# Editing a nanobody against a winged helix-turn-helix regulator

The target is a winged helix-turn-helix transcriptional regulator from Candidatus Naiadarchaeales, or possibly one domain of it.

Target sequence: MKYKLAEKLGKREKNIIKFLKENSGSCSLTSIRKYSGIPNTTLHRIIRKLERMNMILTIKVKKIRVIILAK

Starting nanobody, numbered sequentially rather than by an antibody scheme: QVQLVESGGGVVQPGRSLRLSCAASGSSDKLVFRGWYRQAPGKQRELVASISLEDGSTNYADSVKGRFTISRDNSKNTMYLQMNSLKPEDTAVYYCYAVYEFRDSGGRTAFSLYWGQGTQVTVSS

A model of the two together, with the target as the first chain:
């Protein structure tokens, strides 16, 4: 099977990736929540999916969770 | 611009050790996180070890705890992964990464993520 995980991105996931690109490649998790309006539980599931697909990395900097777009 | 250069990979027998190095250059931005991921053929890239340069805290995958140690050079942008008691399951391409903090055009704090090109580690009898 030659399919890549990127082929399974839904609209919300694509919008989050676009938002990261528009914000210099990184945003706090809080900013993504405010921008997207996605409920917390759903947003965490999406973030974990994007991490498994190697599209983002999550780190904690100064007690703030930061989502960083992988290139 | 930013360059991450891995070295130290190779082919070794089970039970042996390797030390990976990752030198970061090309930016005056503040370096805030370093670490290693690995990817075996047909598998997802997984975290191996990470270190926060803010407070020195480390994190390890359960599969490597007690065998691998992440460390850094206090005067240089070089990070190390000491890999002891290597097992065939450790066979993978190992990628270092670095996260920098910078101010974007709007004056906001932002973070950039860079990956190395990878170094092959093969553990085989």
């Amino acid at each position: 099977m030659k399919y890549k995980l990127a082929e399974k991105l839904g609209k919300r996931e694509k919008n989050i990736i676009k938002f990261l690109k528009e914000n210099s490649g990184s945003c706090s998790l809080t900013s993504i929540r405010k921008y997207s309006g996605i409920p917390n539980t759903t947003l965490h599931r999406i973030i974990r999916k994007l991490e498994r697909m190697n599209m983002i990395l999550t780190i904690k900097v100064k007690k703030i969770r930061v989502i960083i777009l992988a290139k | 611009q930013v360059q991450l250069v891995e070295s130290g990979g190779g082919v070794v027998q089970p039970g042996r050790s390797l030390r990976l190095s990752c030198a970061a250059s090309g930016s005056s931005d503040k370096l805030v996180f370093r670490g290693w991921y690995r990817q075996a053929p047909g598998k997802q890239r997984e975290l191996v070890a990470s270190i926060s340069l803010e407070d020195g805290s480390t994190n390890y995958a359960d599969s490597v705890k007690g065998r691998f140690t992440i460390s850094r050079d206090n005067s240089k942008n070089t990070m190390y992964l000491q890999m002891n008691s290597l097992k065939p399951e450790d066979t993978a391409v190992y990628y270092c990464y670095a996260v920098y903090e910078f101010r974007d055009s709007g004056g906001r704090t932002a973070f950039s993520l860079y990956w190395g090109q990878g170094t092959q580690v093969t553990v085989s009898s």

Every structure and effect described here comes from comparing computed predictions, and none has been measured.

## Trial 1: L113Q

The binder's L113, in the CDR3 loop, rests against the target's L57, I68 and A70. With L113Q introduced, predicted affinity holds roughly steady relative to the parent sequence (the best design so far), which stays in place.

Glutamine contacts the target's I68 and K71 and hydrogen-bonds to the backbone of L69. The binder also shifts, gaining some contacts but losing the bond from its D104 to the target's S24. Gains and losses may simply cancel.

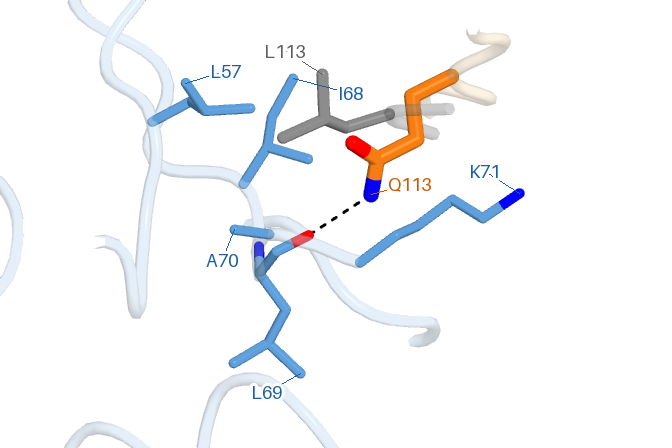
L113Q beside the target's L57, I68, L69, A70 and K71, with the old side chain gray, the new one orange and target residues blue. Only one of the repeated predictions is pictured each time, with dashes for its possible hydrogen bonds; some don't hold up in repeat predictions, and the text doesn't count them.

## Trial 2: V99F

The binder's V99, also in CDR3, sits against the target's I59 and I68. Against the parent sequence, V99F likely loses on binding by a wide margin and is dropped.

The variant has no reliably predicted placement on the target. Phenylalanine is hydrophobic like valine but much larger, so the space beside these isoleucines may be too tight.

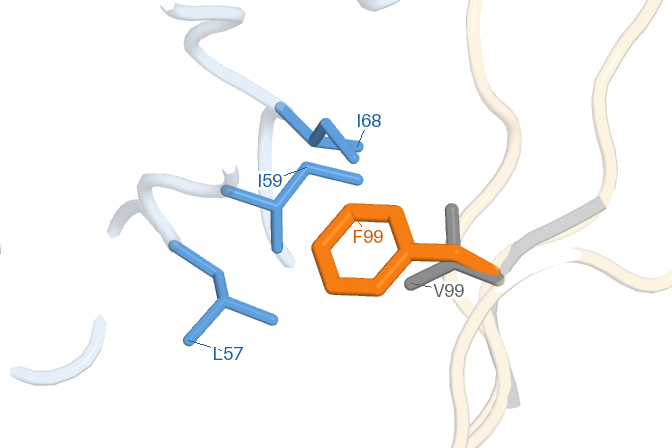
V99F overlaid on the parent's pose, near the target's L57, I59 and I68.

## Trial 3: E101D and A110T

In CDR3, E101 grazes the target's K62, and A110 grazes its S24 and S26. With E101D and A110T in place, the binder is predicted to underperform the parent sequence, so neither is kept.

The shorter aspartate makes no lasting contact, threonine stays as peripheral as alanine, and the binder's D104 loses its hydrogen bond to the target's S24. Either edit could have disturbed the loop.

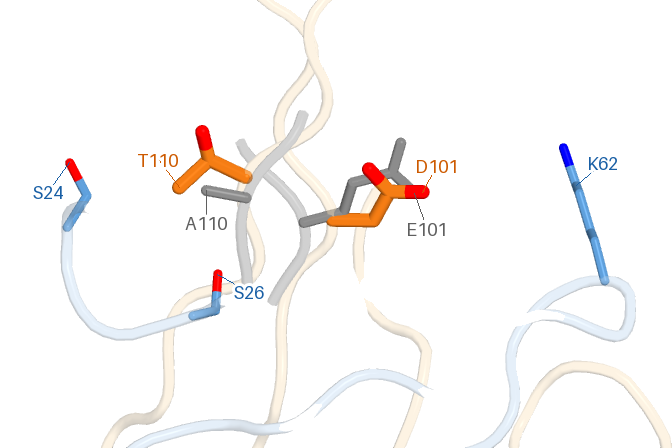
A110T and E101D with the target's S24, S26 and K62.

## Trial 4: F33Y

The binder's F33, in CDR1, leans on the target's I59. With F33Y introduced, computed affinity is about unchanged, and the parent sequence stands.

Tyrosine preserves that contact and also reaches the target's K60, hydrogen-bonding to its backbone. A new hydrogen bond need not be a net gain, since both partners must give up bonds to water to form it.

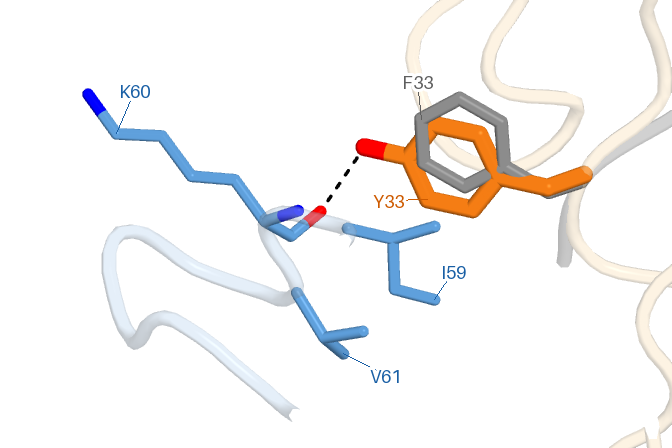
F33Y with the target's I59, K60 and V61.

## Trial 5: F102I and L113R

The binder's F102 lies against the target's S24, and L113 against its L57, I68 and A70. Against the parent sequence, F102I with L113R likely loses on binding, and the pair is discarded.

The prediction settles on no dependable arrangement. Arginine may suit the hydrophobic patch poorly, especially on a lysine-rich target, but the lost ring at 102 could matter too.

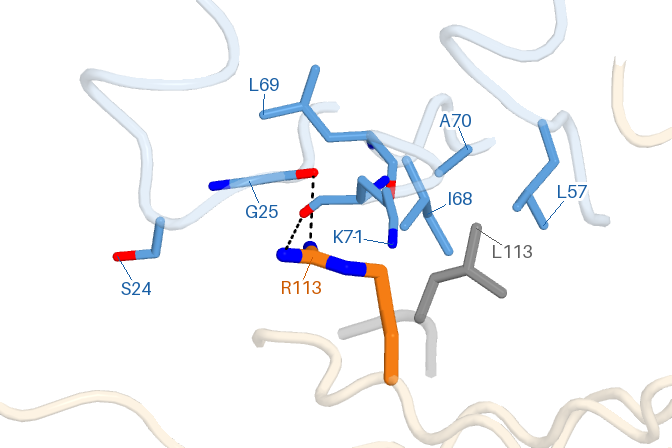
L113R with the target's S24, G25, L57 and I68 through K71.

## Trial 6: R108F and L113F

R108 in CDR3 hydrogen-bonds to the backbone of the target's N23, while L113 covers the target's L57, I68 and A70. With R108F and L113F in place, the binder is predicted to fall far short of the parent sequence. Both edits are dropped.

How this variant would dock is uncertain. A phenylalanine side chain cannot replace arginine's hydrogen bond, and a rigid ring might crowd position 113.

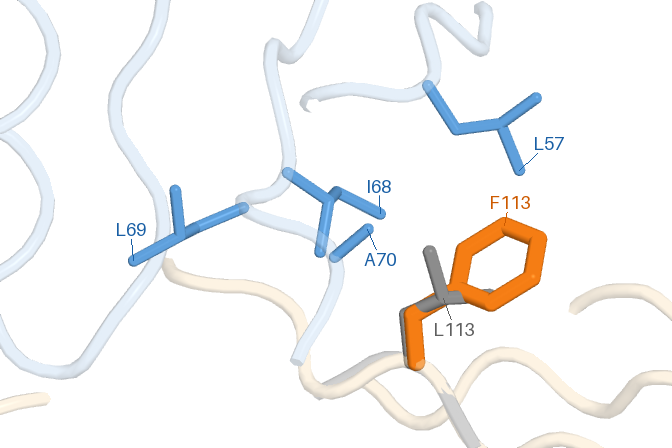
L113F overlaid on the parent's pose, near the target's L57, I68, L69 and A70.

## Trial 7: F111Y

The binder's F111, in CDR3, nestles among the target's S26, V61, V66 and I68, and makes a backbone hydrogen bond with S26. With F111Y introduced, predicted affinity rises, and this variant becomes the parent sequence.

Tyrosine makes the same contacts, so they do not explain the gain. Its ring still suits this largely hydrophobic stretch of strands, which appears to have room for a hydroxyl.

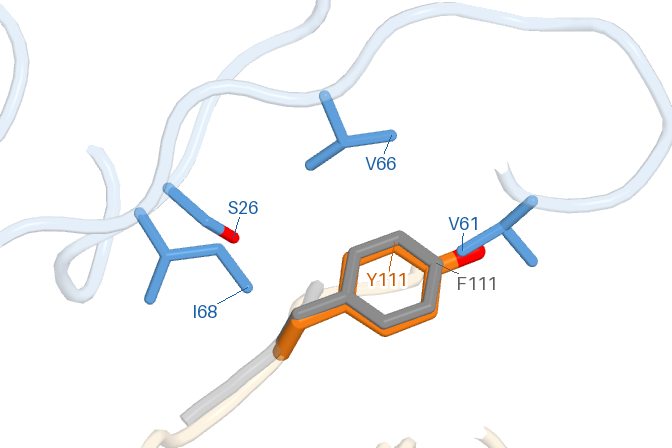
F111Y among the target's S26, V61, V66 and I68.

## Trial 8: R108D and L113D

The binder's R108 now contacts the target's N23 and bonds to the backbones of N23 and S26, while L113 touches the target's L57 and A70. Against the parent sequence, R108D with L113D likely loses on binding, so neither is retained.

D108 has no stable partner, and D113 touches only the target's I68. The binder shifts, and its D104 leaves the target's S24. Although the target is positively charged overall, aspartate seems a poor substitute for a long hydrogen-bond donor or a hydrophobic contact.

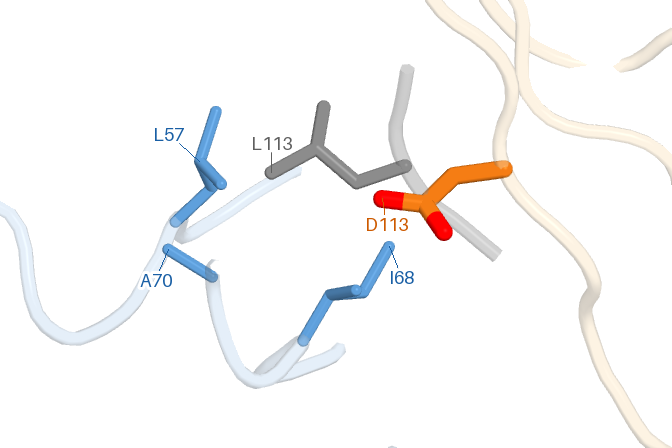
L113D with the target's L57, I68 and A70.

## Trial 9: Y97D and Y111N

The binder's Y97 rests on the target's L57, and Y111 fills the site formed by the target's S26, V61, V66 and I68. With Y97D and Y111N in place, the binder is predicted to underperform the parent sequence badly, and the pair is rejected.

No trustworthy complex emerges. Replacing two rings with small polar groups probably strips away much of the hydrophobic contact, though their separate costs are unknown.

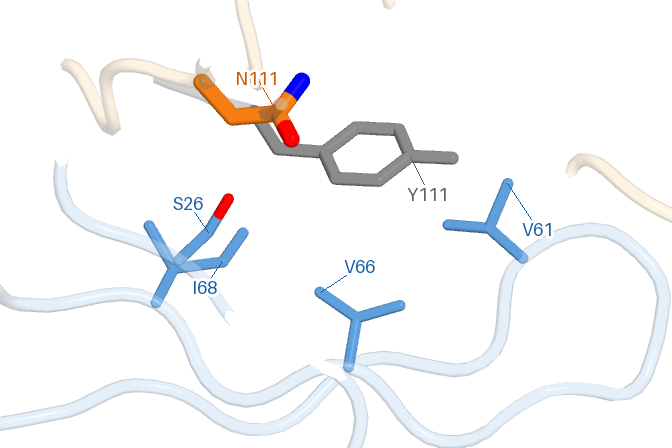
Y111N overlaid on the parent's pose, among the target's S26, V61, V66 and I68.

## Trial 10: G106R and S112A

In CDR3, G106 has no consistent contact with the target, and S112 only brushes the target's I68. With G106R and S112A introduced, modelled affinity rises, and both enter the parent sequence.

R106 hydrogen-bonds to the target's N23 and the backbone of E22, while A112 remains marginal. Elsewhere, the binder's R108 bonds to N23 and its E54 to the backbone of the target's K62, though its Q44 leaves the target's R52. Arginine's reach is a plausible source of the gain, but alanine may contribute.

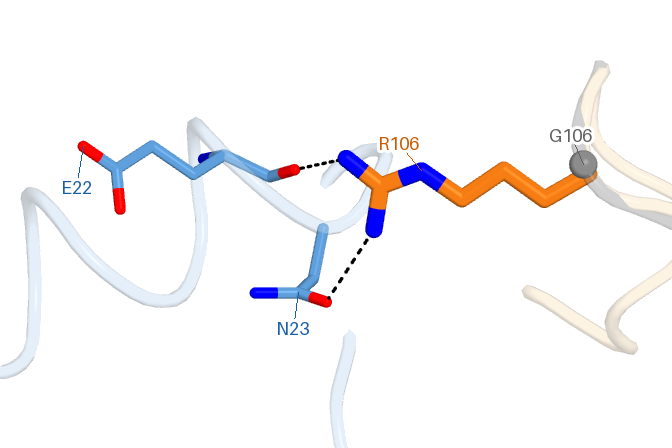
G106R with the target's E22 and N23.

## Trial 11: S52D and R106G

The binder's S52, in CDR2, has no regular partner, while R106 bonds to the target's E22 and N23. Against the parent sequence, S52D with R106G likely loses on binding and is set aside.

D52 only skims the target's K60. Glycine gives up the arginine's bonds, and the binder's E54 loses hold of the target's K62. This fits a useful role for R106, although S52D prevents a clean test.

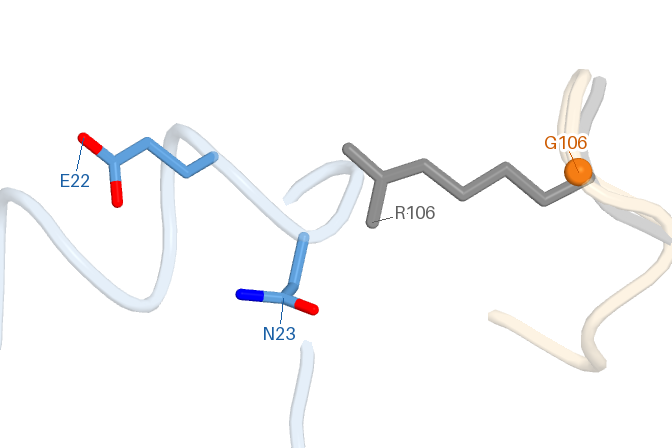
R106G with the target's E22 and N23.

## Trial 12: L113S

The binder's L113 sits against the target's L57 and A70. With L113S in place, the binder is predicted to underperform the parent sequence, and leucine stays.

Serine hydrogen-bonds to the backbone of the target's L69 but loses both of leucine's contacts. Glutamine made that bond in trial 1 without an overall loss, which suggests a polar residue here also needs enough length to lie against the surface.

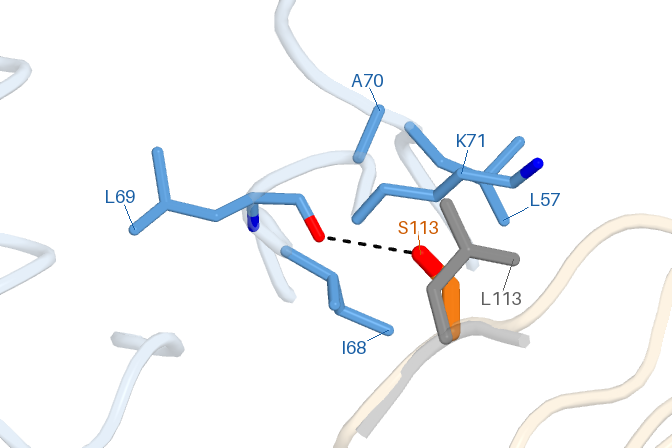
L113S with the target's L57 and I68 through K71.

## Trial 13: D104W

D104, in CDR3, both contacts and hydrogen-bonds to the target's S24. With D104W introduced, predicted affinity falls sharply, and the edit is dropped.

Tryptophan still touches S24 but forms no bond, and the binder's framework residue R45 loses contact with the target's N54. Trial 1 lost the S24 bond at no net cost, so a bulky, hydrophobic side chain beside this polar loop may be part of the problem.

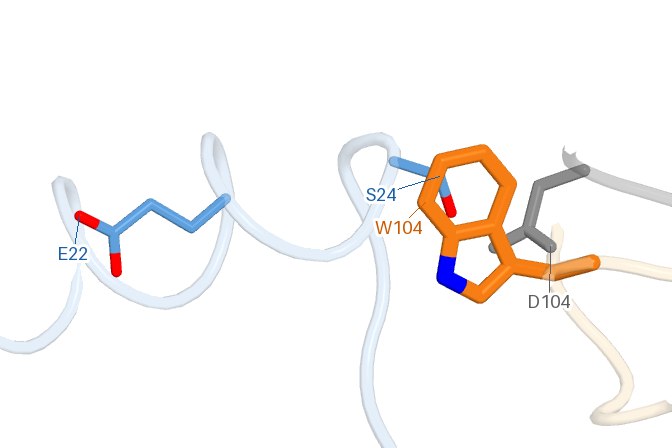
D104W with the target's E22 and S24.

## Trial 14: V99R and Y111P

The binder's V99 touches the target's I68, and Y111 occupies the neighboring site by the target's S26, V61 and V66. Against the parent sequence, V99R with Y111P likely loses heavily on binding. Neither is kept.

The prediction cannot place this binder with any certainty. Arginine brings bulk and charge to a hydrophobic spot, while proline removes an aromatic ring and cannot donate a backbone hydrogen bond. Either could be enough.

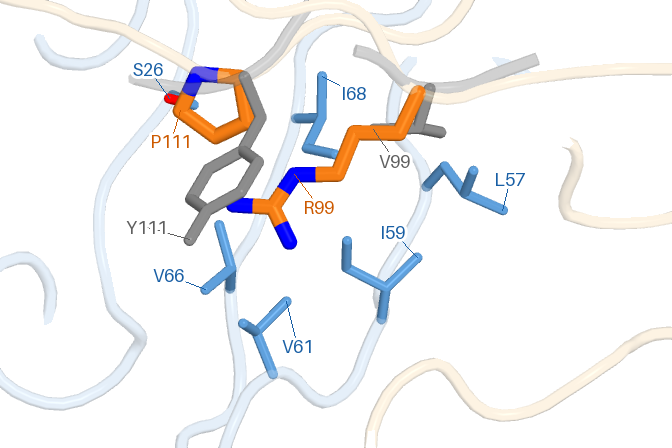
Y111P and V99R overlaid on the parent's pose, with the target's S26, L57, I59, V61, V66 and I68.

## Trial 15: A110V and Y111D

The binder's A110 lightly touches the target's S24 and S26, next to where Y111 meets the target's V61, V66 and I68. With A110V and Y111D in place, the binder is predicted to trail the parent sequence by a long way, and both are discarded.

The docking is again unreliable. Every variant lacking an aromatic ring at 111 has fared very poorly, which suggests the ring matters, although each carries a second edit.

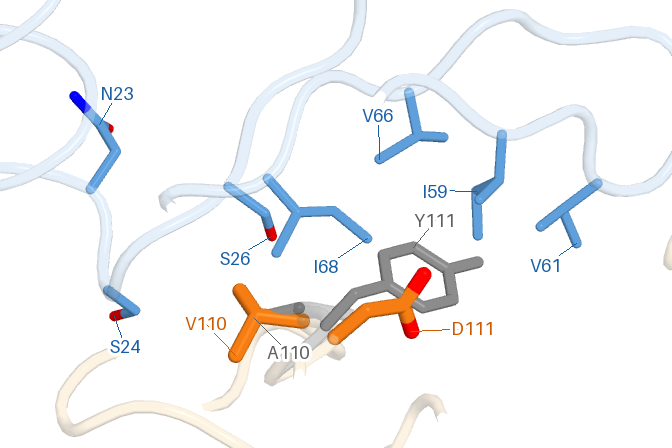
Y111D and A110V overlaid on the parent's pose, with the target's N23, S24, S26, I59, V61, V66 and I68.

## Trial 16: V99F

V99F returns in a binder that now carries R106, Y111 and A112, and whose V99 contacts the target's I68. With the edit introduced, computed affinity drops steeply, so valine remains.

As in trial 2, no convincing pose appears. The same result in two backgrounds strengthens the inference that this position has little spare room.

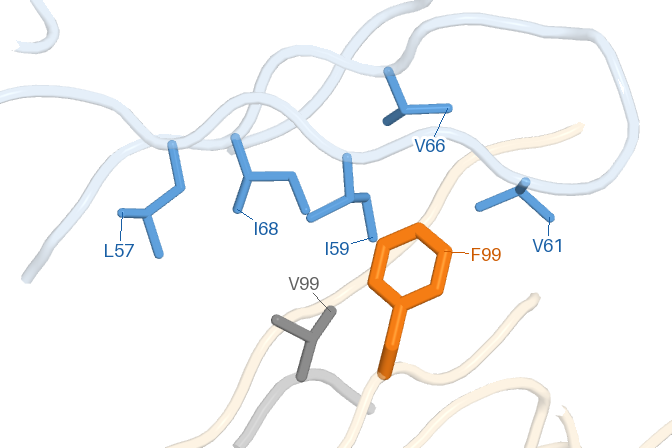
V99F with the target's L57, I59, V61, V66 and I68.

## Trial 17: V99I and A110D

The binder's V99 rests on the target's I68, and A110 lies at the edge of the target's S24 and S26. Against the parent sequence, V99I with A110D likely loses on binding by a large margin and is not adopted.

The predicted complex is too uncertain to read contacts from. Even one extra carbon may crowd position 99, but a new charge beside the binder's Y111 could equally be responsible.

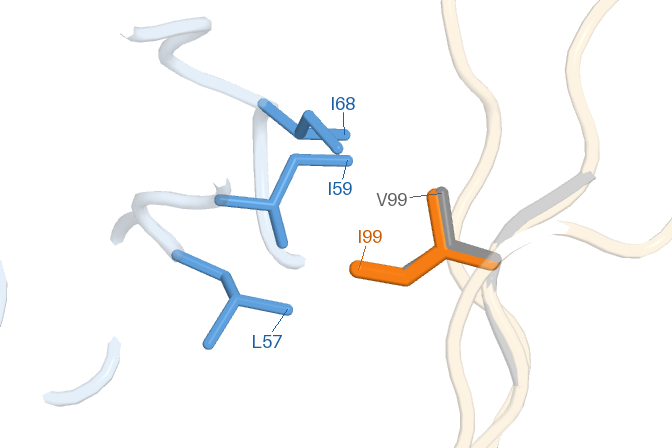
V99I overlaid on the parent's pose, near the target's L57, I59 and I68.

## Trial 18: F33E and D104L

The binder's F33 contacts the target's I59, and D104 bonds to the target's S24. With F33E and D104L in place, the binder is predicted to underperform the parent sequence greatly, so both are rejected.

Each new residue touches the same partner, but the S24 hydrogen bond disappears, as does the bond from the binder's E54 to the target's K62. The chemistry looks mismatched at both sites, with a charge against isoleucine and a hydrocarbon against serine.

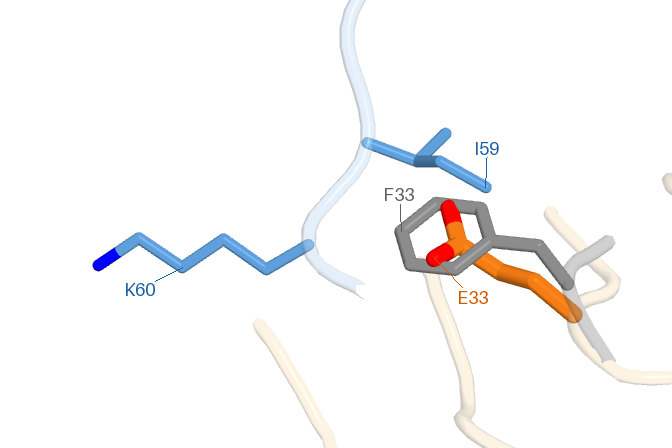
F33E with the target's I59 and K60.

## Trial 19: V32I and L113Q

V32, in CDR1, makes no persistent contact, and L113 lies against the target's L57 and A70. With V32I and L113Q introduced, predicted affinity rises, and both are carried forward.

I32 just reaches the target's I59 and V61. Q113 lies along the target's L57, I68, L69 and A70, hydrogen-bonding to the backbones of I68 and L69. The binder's F33 also gains contact with the target's K60, its Q44 returns to R52, and its R45 bonds to N54. Glutamine seems to combine leucine's coverage with polar anchoring. Since L113Q alone only tied in trial 1, the gain may depend on V32I or the edits adopted in between.

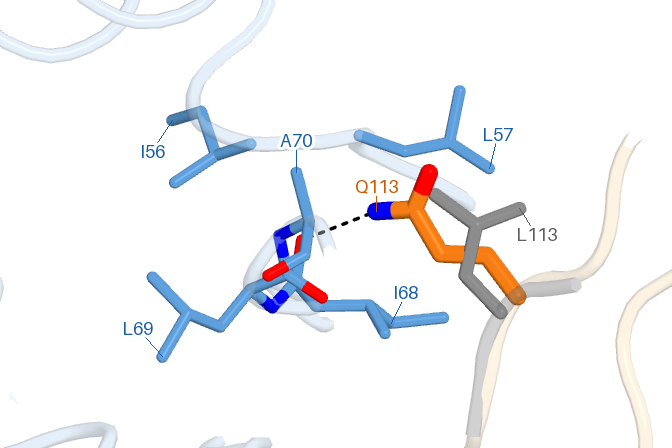
L113Q with the target's I56, L57, I68, L69 and A70.

## The resulting design

The best design overall is: QVQLVESGGGVVQPGRSLRLSCAASGSSDKLIFRGWYRQAPGKQRELVASISLEDGSTNYADSVKGRFTISRDNSKNTMYLQMNSLKPEDTAVYYCYAVYEFRDSRGRTAYAQYWGQGTQVTVSS

It carries V32I, G106R, F111Y, S112A and L113Q. It is predicted to bind far better than the starting nanobody, and its interface is modelled with confidence.

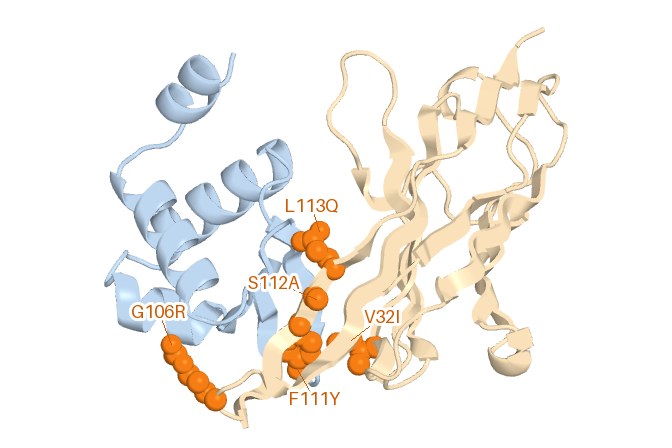
The whole final complex, with the target pale blue, the binder pale orange and the side chains that differ from the start as orange spheres.

## What this target wants from a binder

The predictions favor close coverage of the hydrophobic strand surface formed by the target's L57, I59, V61, V66 and I68. On the binder, that means an aromatic ring at 111, preferably tyrosine, a compact valine at 99, and phenylalanine or tyrosine at 33. The binder's Y37 and Y97 cover the target's L57, while its Q44 and R45 meet the target's R52 and N54. At 113, leucine serves, and glutamine can also bond to the target's backbone at I68 and L69.

Around the target's E22, N23 and S24, the predictions favor hydrogen-bonding side chains: D104 and R108 on the binder. Arginine at 106 may help too, though its bonds are not among the final model's contacts.

They disfavor a larger residue at 99, a bulky hydrophobic one at 104, and a short polar one at 113. On the less certain evidence of paired edits, they also argue against removing the ring at 111 or placing charges against the hydrophobic strands, even acidic ones that would seem to complement this basic target.